Client: The target is a type II toxin-antitoxin system RelE/ParE family toxin from Alphaproteobacteria.

Target sequence: MRLRYTRTALRQIEDALSYTAVRSPQGAAGMRERILAAAALVQDHPRAAQANSRPNTRRVALTPYPYVLFYRIAADEVVITRLRHAARRPLSEARRS

Starting nanobody sequence: EVKLVESGGGLVQPGGSLRLSCAASGFTVSKFVMAWYRQTPGKQRDLVADILPDGSTSYGDSVKGRFTISRDNTKNTVYLQMNSLKPEDTAVYYCTAIDFELIAKPGGGRSWGQGTQVTVSS

Folding the sequences together gives this model.
């Protein structure tokens, strides 16, 4: 499948990397590699990651980093849509215990 | 120790069939994404088929309807049934196990076997 990033996702990724790089340049480099590895795997295996509550959307935790990468599956492409800090569960998941 | 051993490759005529096996040890195949990739000389590895922990499968466009991925959890083994083989299916076939939680570790969250050669010749 084709892999594409939204403008929002690119901005969020750059912001997170820049924030991390201020405190740890090595940590930012590792996080960049983790993001690239996750993107490559979801491109090949788009339905492997945990389903989100919304249709056609999925999430991948970027362990050990405190971020979650979000993507959606279209007919012939995977679109990386967001990168969010994993500080709180999404509201849509609050009903799961 | 994670280990994957592919077998079942060989020489076959066009229109023939082969069944590839991927015997796994050190992990449970039903807990990971299991996949077959293939590689011809000078090209990148192409995804052939995958099977997810929930049992759902997907296939590359060039093999849909001809190839079937399956797994036998009692033997901890993944299979690729290849029917209606064509010369363009000639490649080294690799089995892989993908752990999305281990992507950040050395090895990239993937484990690979050594591969098995499939040759389809007219």
């Amino acid at each position: 499948m084709r892999l594409r990033y939204t403008r929002t996702a690119l901005r969020q990724i750059e912001d997170a990397l820049s924030y991390t790089a201020v405190r740890s340049p090595q940590g930012a480099a590792g996080m960049r590699e983790r993001i690239l590895a996750a993107a490559a795997l979801v491109q090949d295996h788009p339905r492997a990651a945990q389903a989100n509550s919304r249709p056609n959307t999925r999430r991948v935790a970027l362990t050990p980093y405190p971020y979650v990468l979000f993507y959606r599956i279209a007919a012939d492409e995977v679109v990386i849509t967001r990168l969010r800090h994993a500080a709180r569960r999404p509201l849509s998941e609050a009903r799961r215990s | 120790e994670v280990k994957l051993v592919e077998s079942g490759g060989g020489l076959v005529q066009p229109g023939g069939s082969l069944r590839l096996s991927c015997a796994a040890s050190g992990f449970t195949v039903s807990k990971f994404v299991m996949a077959w990739y293939r590689q011809t000389p000078g090209k990148q590895r192409d995804l052939v088929a995958d099977i997810l922990p929930d049992g759902s499968t997907s296939y590359g466009d060039s093999v849909k309807g001809r190839f079937t991925i399956s797994r036998d959890n009692t033997k901890n083994t993944v299979y690729l049934q290849m029917n209606s083989l064509k010369p363009e299916d000639t490649a080294v076939y690799y089995c892989t196990a993908i752990d999305f939680e281990l992507i950040a570790k050395p090895g990239g969250g993937r484990s690979w076997g050594q591969g098995t050669q499939v040759t389809v010749s007219s």

Consultant: All structures and binding effects discussed here are predicted, not measured.

Client: In the first round, with the binder carrying glycine in place of Ala35 and valine in place of Ile98, would binding remain the same?

Consultant: No, it is predicted to decrease. These swaps shorten side chains in CDR1 and CDR3. Neither this variant nor the start has a reliable pose, so contacts cannot explain the loss.

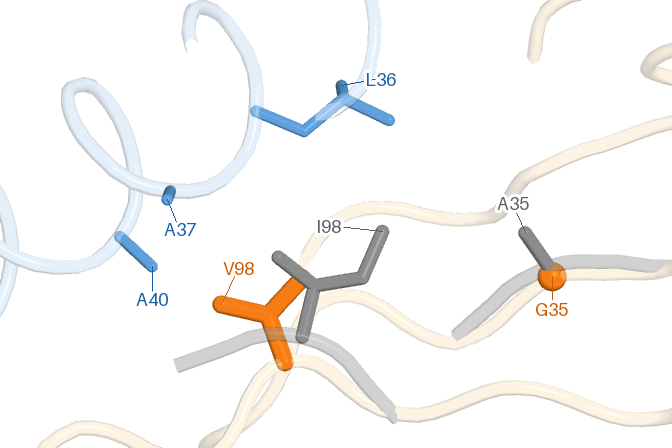
Valine in place of Ile98 and glycine in place of Ala35, with old side chains gray, new ones orange, and target Leu36, Ala37 and Ala40 blue. Dashes in these pictures mark polar contacts in a single prediction; a bond that most other predictions lack is treated as absent in the text.

Client: Classify the variant with aspartate in place of Ala35, histidine in place of Asp50 and phenylalanine in place of Arg110.

Consultant: Affinity-reducing, by prediction. Charge changes in all three CDRs, and the binder's placement stays uncertain.

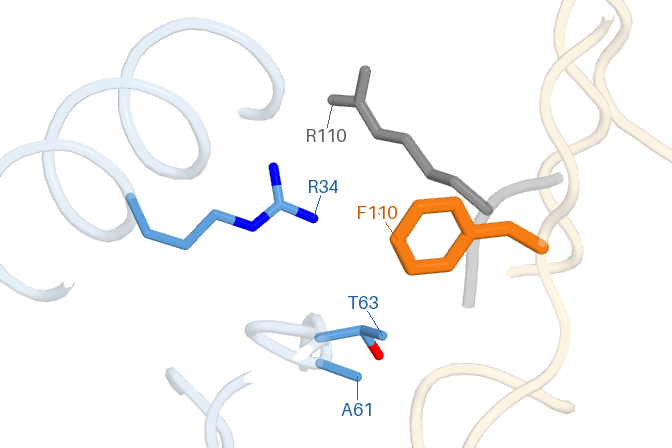
Phenylalanine in place of Arg110, with target Arg34, Ala61 and Thr63.

Client: Does the binder lose affinity with arginine in place of Ser56 and leucine in place of Ile98?

Consultant: Yes, predicted affinity falls. CDR2 gains a positive charge and a CDR3 side chain branches differently, with no dependable pose to interpret.

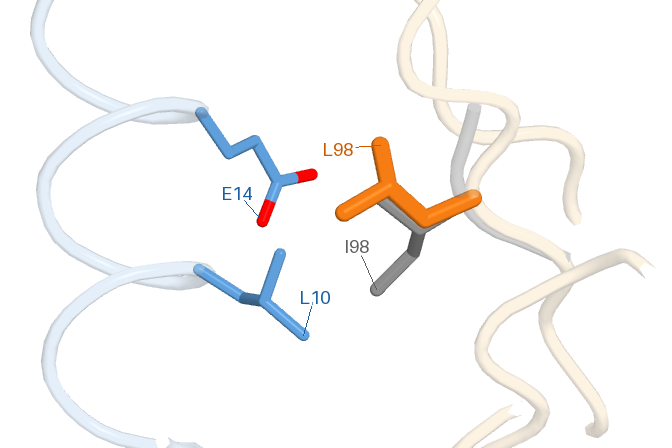
Leucine in place of Ile98, with target Leu10 and Glu14.

Client: True or false: with glutamate in place of Val33, asparagine in place of Asp50 and glycine in place of Arg110, it binds less well.

Consultant: True, as modelled. CDR1 gains a charge while CDR2 and CDR3 each lose one, and the pose remains unsettled.

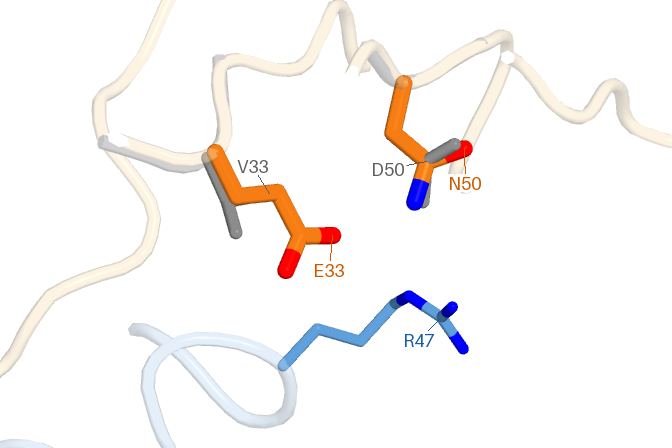
Glutamate in place of Val33 and asparagine in place of Asp50, with target Arg47.

Client: If tyrosine in place of Phe100 were the only difference, would binding remain the same?

Consultant: No, it is expected to decrease. This adds a hydroxyl to a CDR3 ring, but no trustworthy pose shows why that hurts. The start remains the working design.

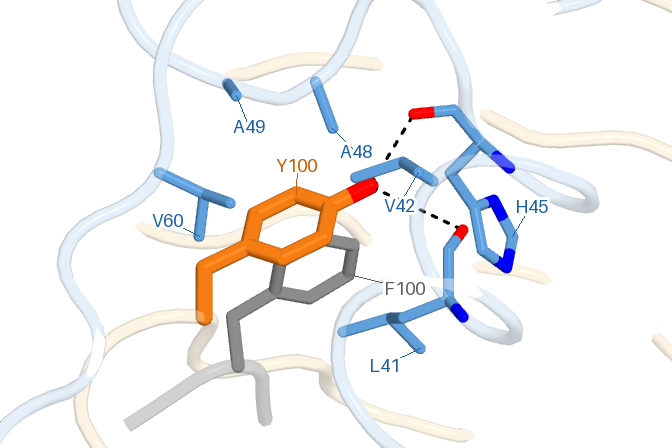
Tyrosine in place of Phe100, with target Leu41, His45, Ala48 and Val60.

Client: How would you classify leucine in place of Ala35 with glutamate in place of Arg110?

Consultant: As reducing predicted affinity. The swaps add bulk in CDR1 and reverse a CDR3 charge, again without a clear placement on the target.

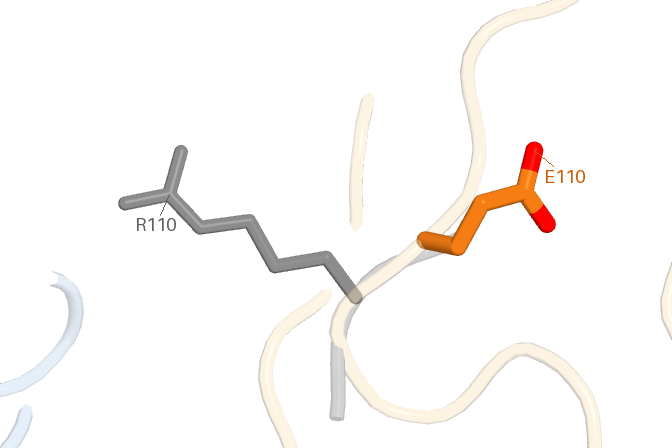
Glutamate in place of Arg110, with no target residue near enough to draw.

Client: Is affinity lost with tyrosine in place of Leu52, asparagine in place of Asp99 and methionine in place of Phe100?

Consultant: No, predicted affinity rises greatly, and this becomes the working design. A credible pose emerges, with Tyr52 in the binder's CDR2 against target His45 and Arg47. In CDR3, Met100 meets a nonpolar patch of target Leu41, Ala48, Ala49 and Val60, while binder Asn99 makes no lasting contact. This round alone cannot divide the credit.

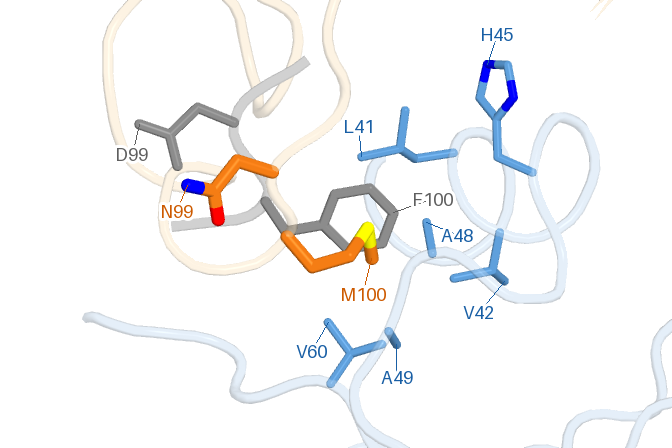
Methionine in place of Phe100 and asparagine in place of Asp99, with target Leu41, Ala48, Ala49 and Val60.

Client: True or false: with leucine back in place of Tyr52, it binds less well than the working design.

Consultant: True, predicted binding weakens, so tyrosine stays. Leucine touches target Arg47 and Ala48 but misses His45. Binder Ser56 also loses its hydrogen bond to target Arg47, binder Met100 its contact with target Val60, and binder Arg110 its salt bridge to target Asp44. The aromatic ring may steady the wider interface.

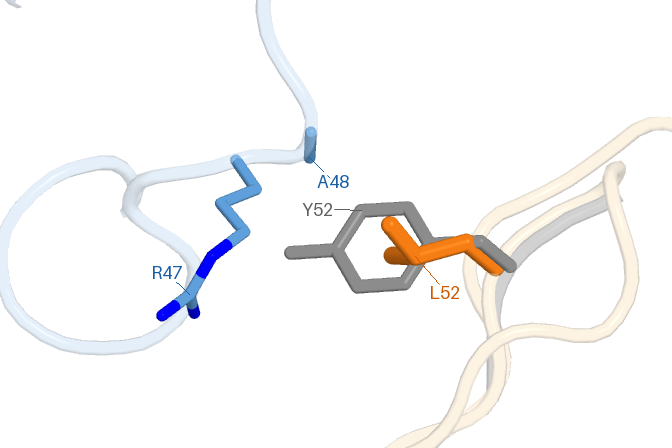
Leucine in place of Tyr52, with target Arg47 and Ala48.

Client: With only histidine in place of Ala35, would binding remain the same?

Consultant: No, it is predicted to drop sharply. This CDR1 alanine just grazes target His45, and with histidine the pose becomes unreliable. There is probably too little room for a ring.

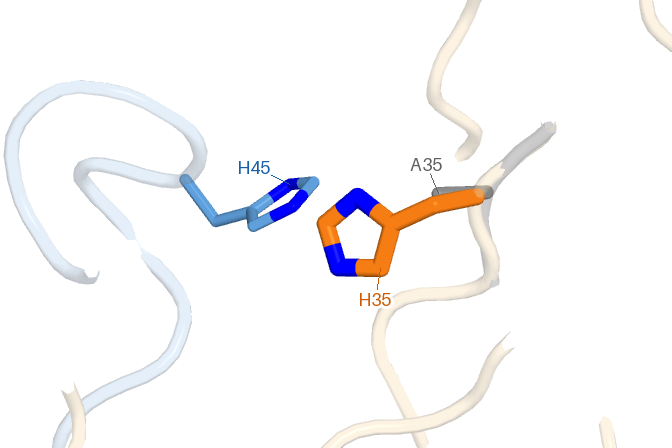
Histidine in place of Ala35, with target His45.

Client: Classify glycine in place of Ala104: enhancing, reducing or neutral?

Consultant: Affinity-enhancing in the predictions, so it joins the working design. The CDR3 alanine only brushes target Arg34 and Thr63, whereas the glycine's backbone hydrogen-bonds to that arginine, perhaps because the loop bends more freely. The pose shifts too: binder Ile103 trades target Ala38 for Ala49, and binder Met100 leaves target Leu41 and Val60.

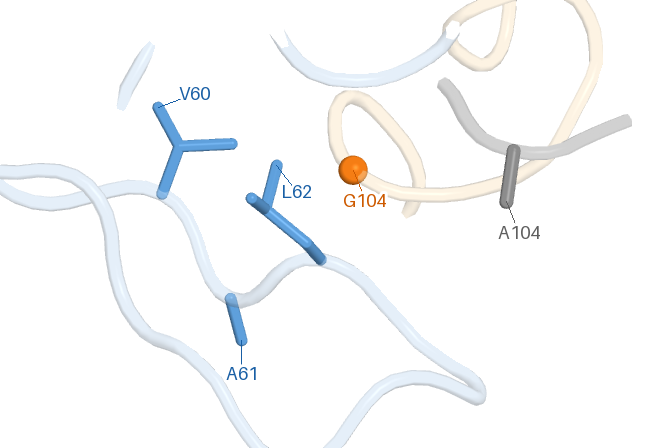
Glycine in place of Ala104, with target Val60, Ala61 and Leu62.

Client: Does phenylalanine in place of Ile103 cost affinity?

Consultant: No, predicted affinity is about the same, and isoleucine stays. The CDR3 isoleucine already covers target Leu41, Ala48 and Ala49. The ring adds target Val42, His45 and Val60, but the wider contact brings no evident gain.

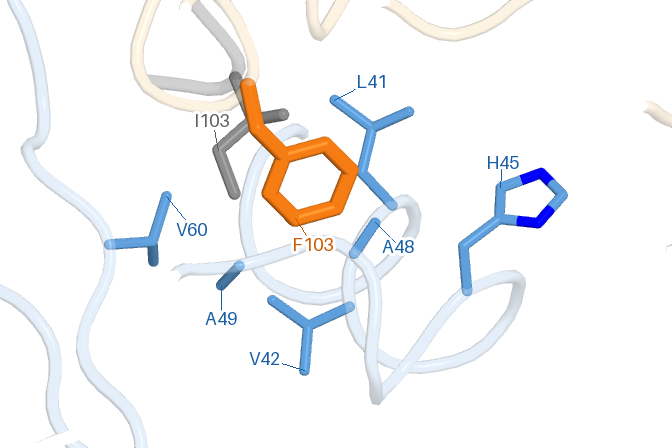
Phenylalanine in place of Ile103, with target Leu41, Val42, His45 and Val60.

Client: True or false: with the binder's Gly104 now present, leucine in place of Tyr52 weakens binding.

Consultant: True, and the predicted loss is large. Tyrosine rests against target His45 and Arg47 and hydrogen-bonds to that arginine's backbone. Leucine reaches target Arg47 and Ala48, but its side chain cannot make that bond. The salt bridge from binder Asp54 to target Arg47 also goes, and target Ala49 passes from binder Ile103 to Met100. Tyrosine seems to anchor CDR2 on this target loop.

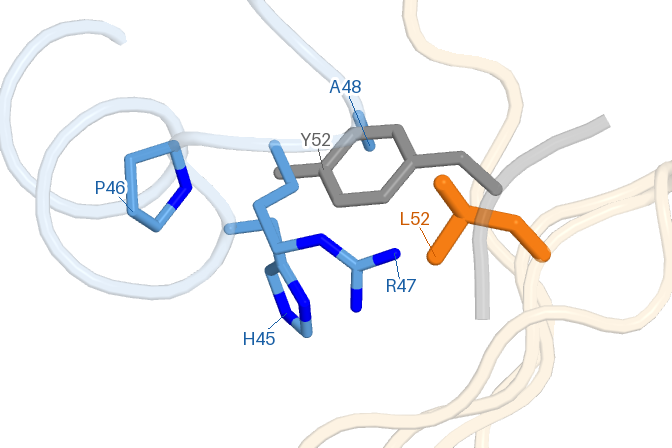
Leucine in place of Tyr52, with target His45, Pro46, Arg47 and Ala48.

Client: Would binding remain the same with proline in place of Val33 and valine in place of Ile103?

Consultant: Yes, roughly, by prediction, so the working design stands. In CDR1, proline keeps the contact with target Ala48. The pose shifts, and binder residue 103 moves from target Leu41, Ala48 and Ala49 to Arg34, Ala37 and Ala38 on the helix. Binder Met100 picks up target Leu41, Val42 and Ala49, possibly offsetting the loss of the binder's Asp54 salt bridge and Gly104 hydrogen bond.

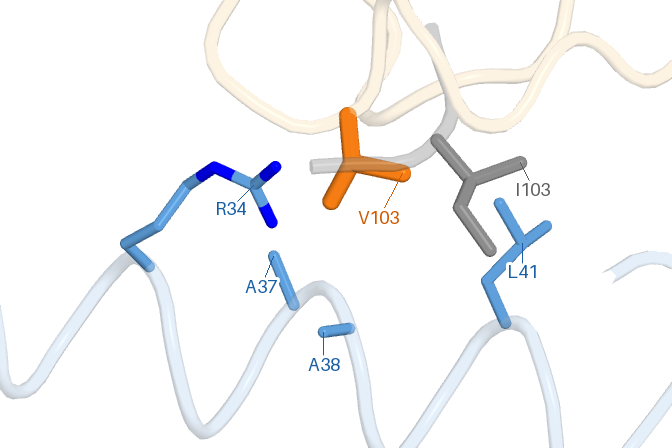
Valine in place of Ile103, with target Arg34, Ala37, Ala38 and Leu41.

Client: Classify the variant with aspartate in place of Ser56, methionine in place of Ile103 and alanine in place of Gly108.

Consultant: Affinity-reducing, as computed. Aspartate turns the serine's hydrogen bond with target Arg47 into a salt bridge. In a shifted pose, methionine lies along the target helix and takes over binder Gly104's backbone bond to target Arg34, while the new alanine skims target Ala37 and Leu41. Binder Met100 gains packing too, so the contacts don't explain the loss.

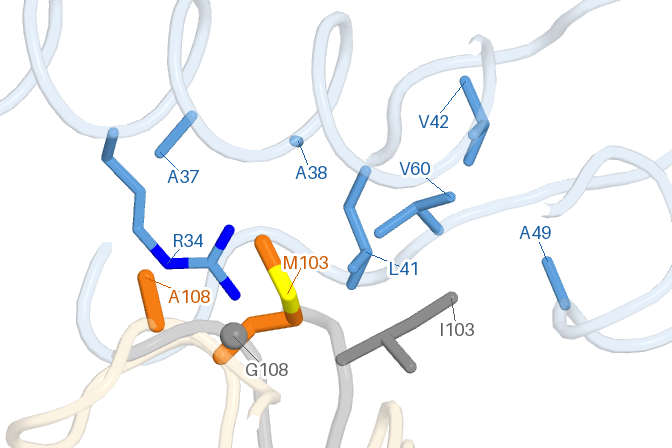
Methionine in place of Ile103 and alanine in place of Gly108, with target Arg34, Ala37, Ala38 and Leu41.

Client: Does the binder lose affinity with leucine in place of Tyr52 and proline in place of Lys105?

Consultant: Yes, predicted affinity falls steeply, and no reliable pose remains. Losing tyrosine's hold on target His45 and Arg47 may be enough to explain it. The CDR3 lysine hardly meets target Arg34 and Thr63. Proline could constrain that binder loop, but its own effect is unknown.

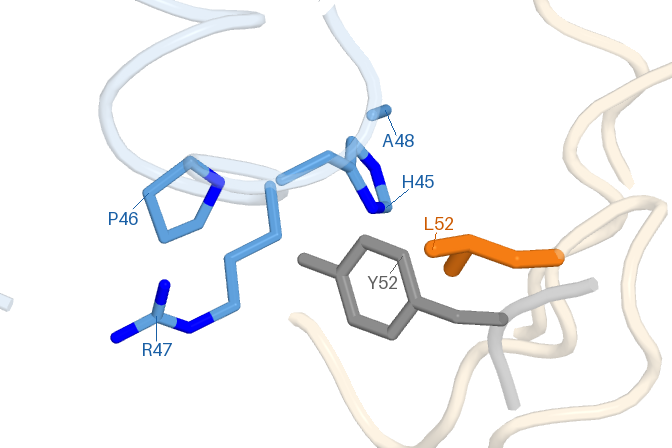
Leucine in place of Tyr52, with target His45 through Ala48.

Client: True or false: with phenylalanine in place of Met100, it binds less well.

Consultant: True, according to the predictions. Methionine touches target Ala48, while the ring also reaches target Leu41, Val42, Ala49 and Val60. But the pose shifts, binder Ile103 leaves target Ala49 for Arg34 and Ala38, and binder Gly104 loses its hydrogen bond. Flexible methionine may share this patch more easily than a rigid ring.

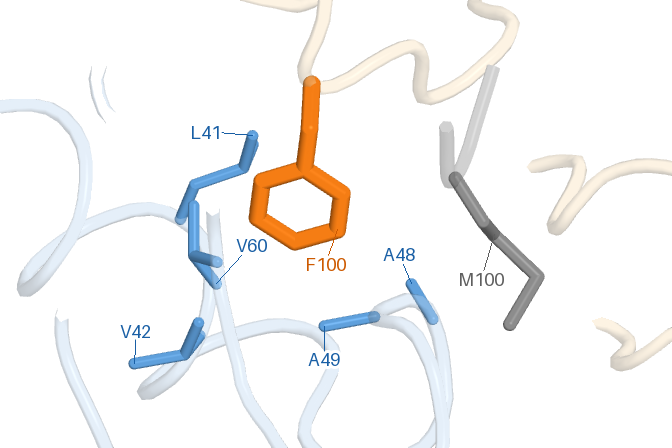
Phenylalanine in place of Met100, with target Leu41, Val42, Ala48, Ala49 and Val60.

Client: If phenylalanine in place of Ile103 and tyrosine in place of Arg110 were the only differences, would binding remain the same?

Consultant: No, it is predicted to increase, and both swaps enter the working design. The CDR3 arginine scarcely reaches target Leu41, whereas tyrosine settles against both that leucine and target His45. Phenylalanine covers target Arg34, Ala37, Ala38, Leu41 and Val60. Binder Met100 regains target Leu41 and Val60, though binder Gly104 loses its hydrogen bond. Since phenylalanine alone is about neutral, the gain appears to need the tyrosine, possibly in partnership with it.

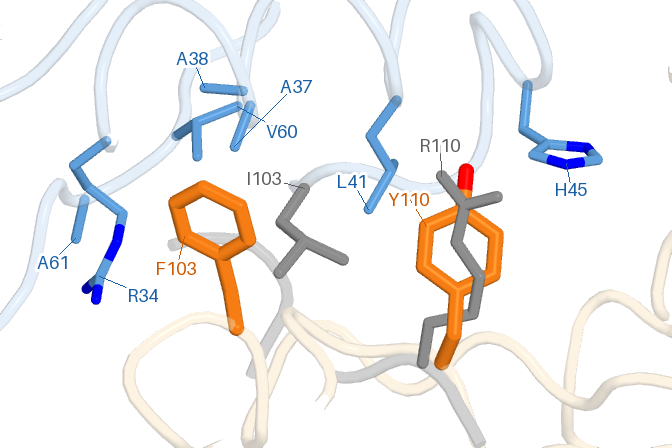
Phenylalanine in place of Ile103 and tyrosine in place of Arg110, with target Arg34, Ala38, Leu41, His45 and Val60.

Client: Classify the variant with glutamine in place of Tyr52, phenylalanine in place of Gly104 and phenylalanine in place of Tyr110.

Consultant: Strongly affinity-reducing, as modelled, with no dependable pose. Both tyrosines that meet target His45 are gone, and a bulky ring replaces the glycine near target Arg34 and Thr63. Any of these could contribute.

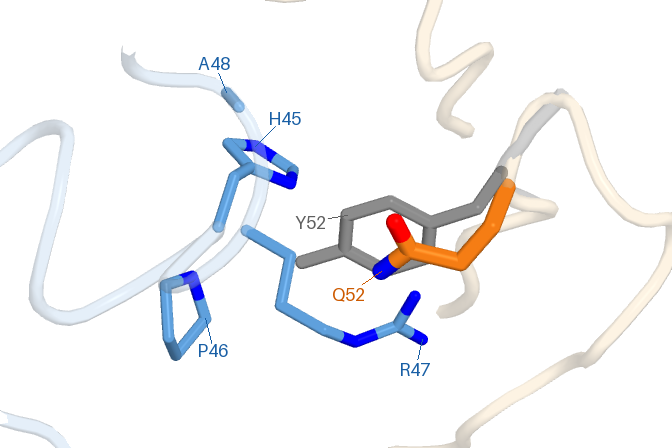
Glutamine in place of Tyr52, with target His45, Pro46, Arg47 and Ala48.

Client: Is affinity lost with just phenylalanine in place of Tyr110?

Consultant: Yes, the predicted loss is large. Without its hydroxyl, the ring no longer stays against target Leu41 and His45. The hydroxyl may help position it, although the contacts show no hydrogen bond from it to the target.

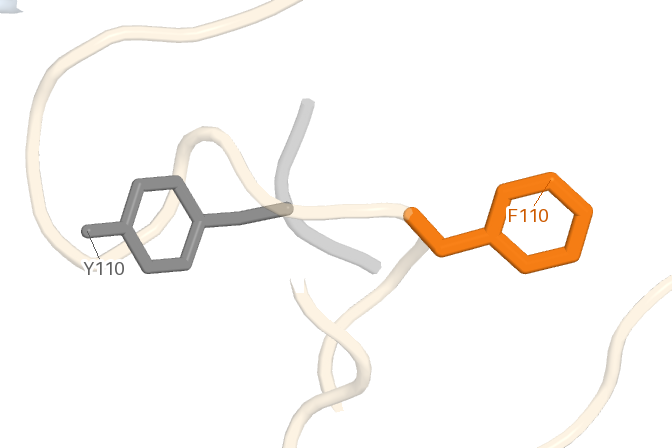
Phenylalanine in place of Tyr110, with no target residue near enough to draw.

Client: Which design comes out best overall?

Consultant: The working design, with tyrosine in place of Leu52, asparagine in place of Asp99, methionine in place of Phe100, phenylalanine in place of Ile103, glycine in place of Ala104 and tyrosine in place of Arg110. It is predicted to bind far better than the start, with moderate confidence in its interface.

Final sequence: EVKLVESGGGLVQPGGSLRLSCAASGFTVSKFVMAWYRQTPGKQRDLVADIYPDGSTSYGDSVKGRFTISRDNTKNTVYLQMNSLKPEDTAVYYCTAINMELFGKPGGGYSWGQGTQVTVSS

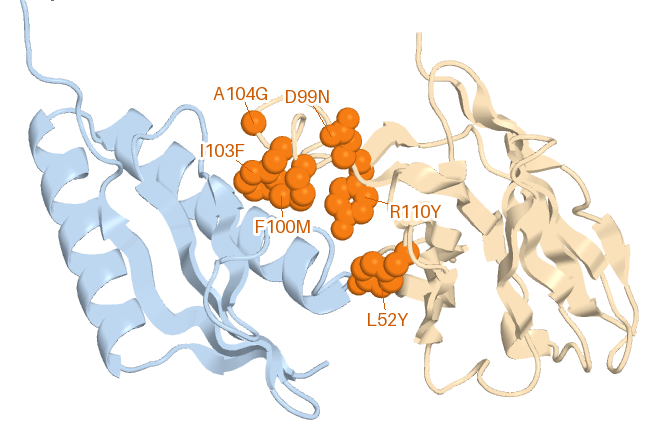
The final complex, with the target pale blue, the binder pale orange and side chains that differ from the start as orange spheres.

Client: What does this target want from a binder?

Consultant: The predictions favor aromatic and polar partners for the target's His45 and Arg47. Single swaps best support binder Tyr52, which combines packing with a hydrogen bond, and binder Tyr110, which spans target Leu41 and His45. Around them, the binder's Asp50 and framework Tyr37 hydrogen-bond to target His45, and its Leu47 and Ile98 lie against it. Binder Asp54 and Ser56 hold target Arg47.

For the target's nonpolar surface around Leu41, Ala48 and Val60, they favor flexible methionine at binder position 100, beside a hydrophobic residue at 103, where several shapes seem tolerated. Glycine is preferred to alanine at binder position 104, at least alongside Ile103.

On the binder, they argue against leucine at 52, histidine at 35, and phenylalanine at 100 or 110. They also warn against choosing a swap just for added contacts, since a larger side chain can shift the pose and cost interactions elsewhere.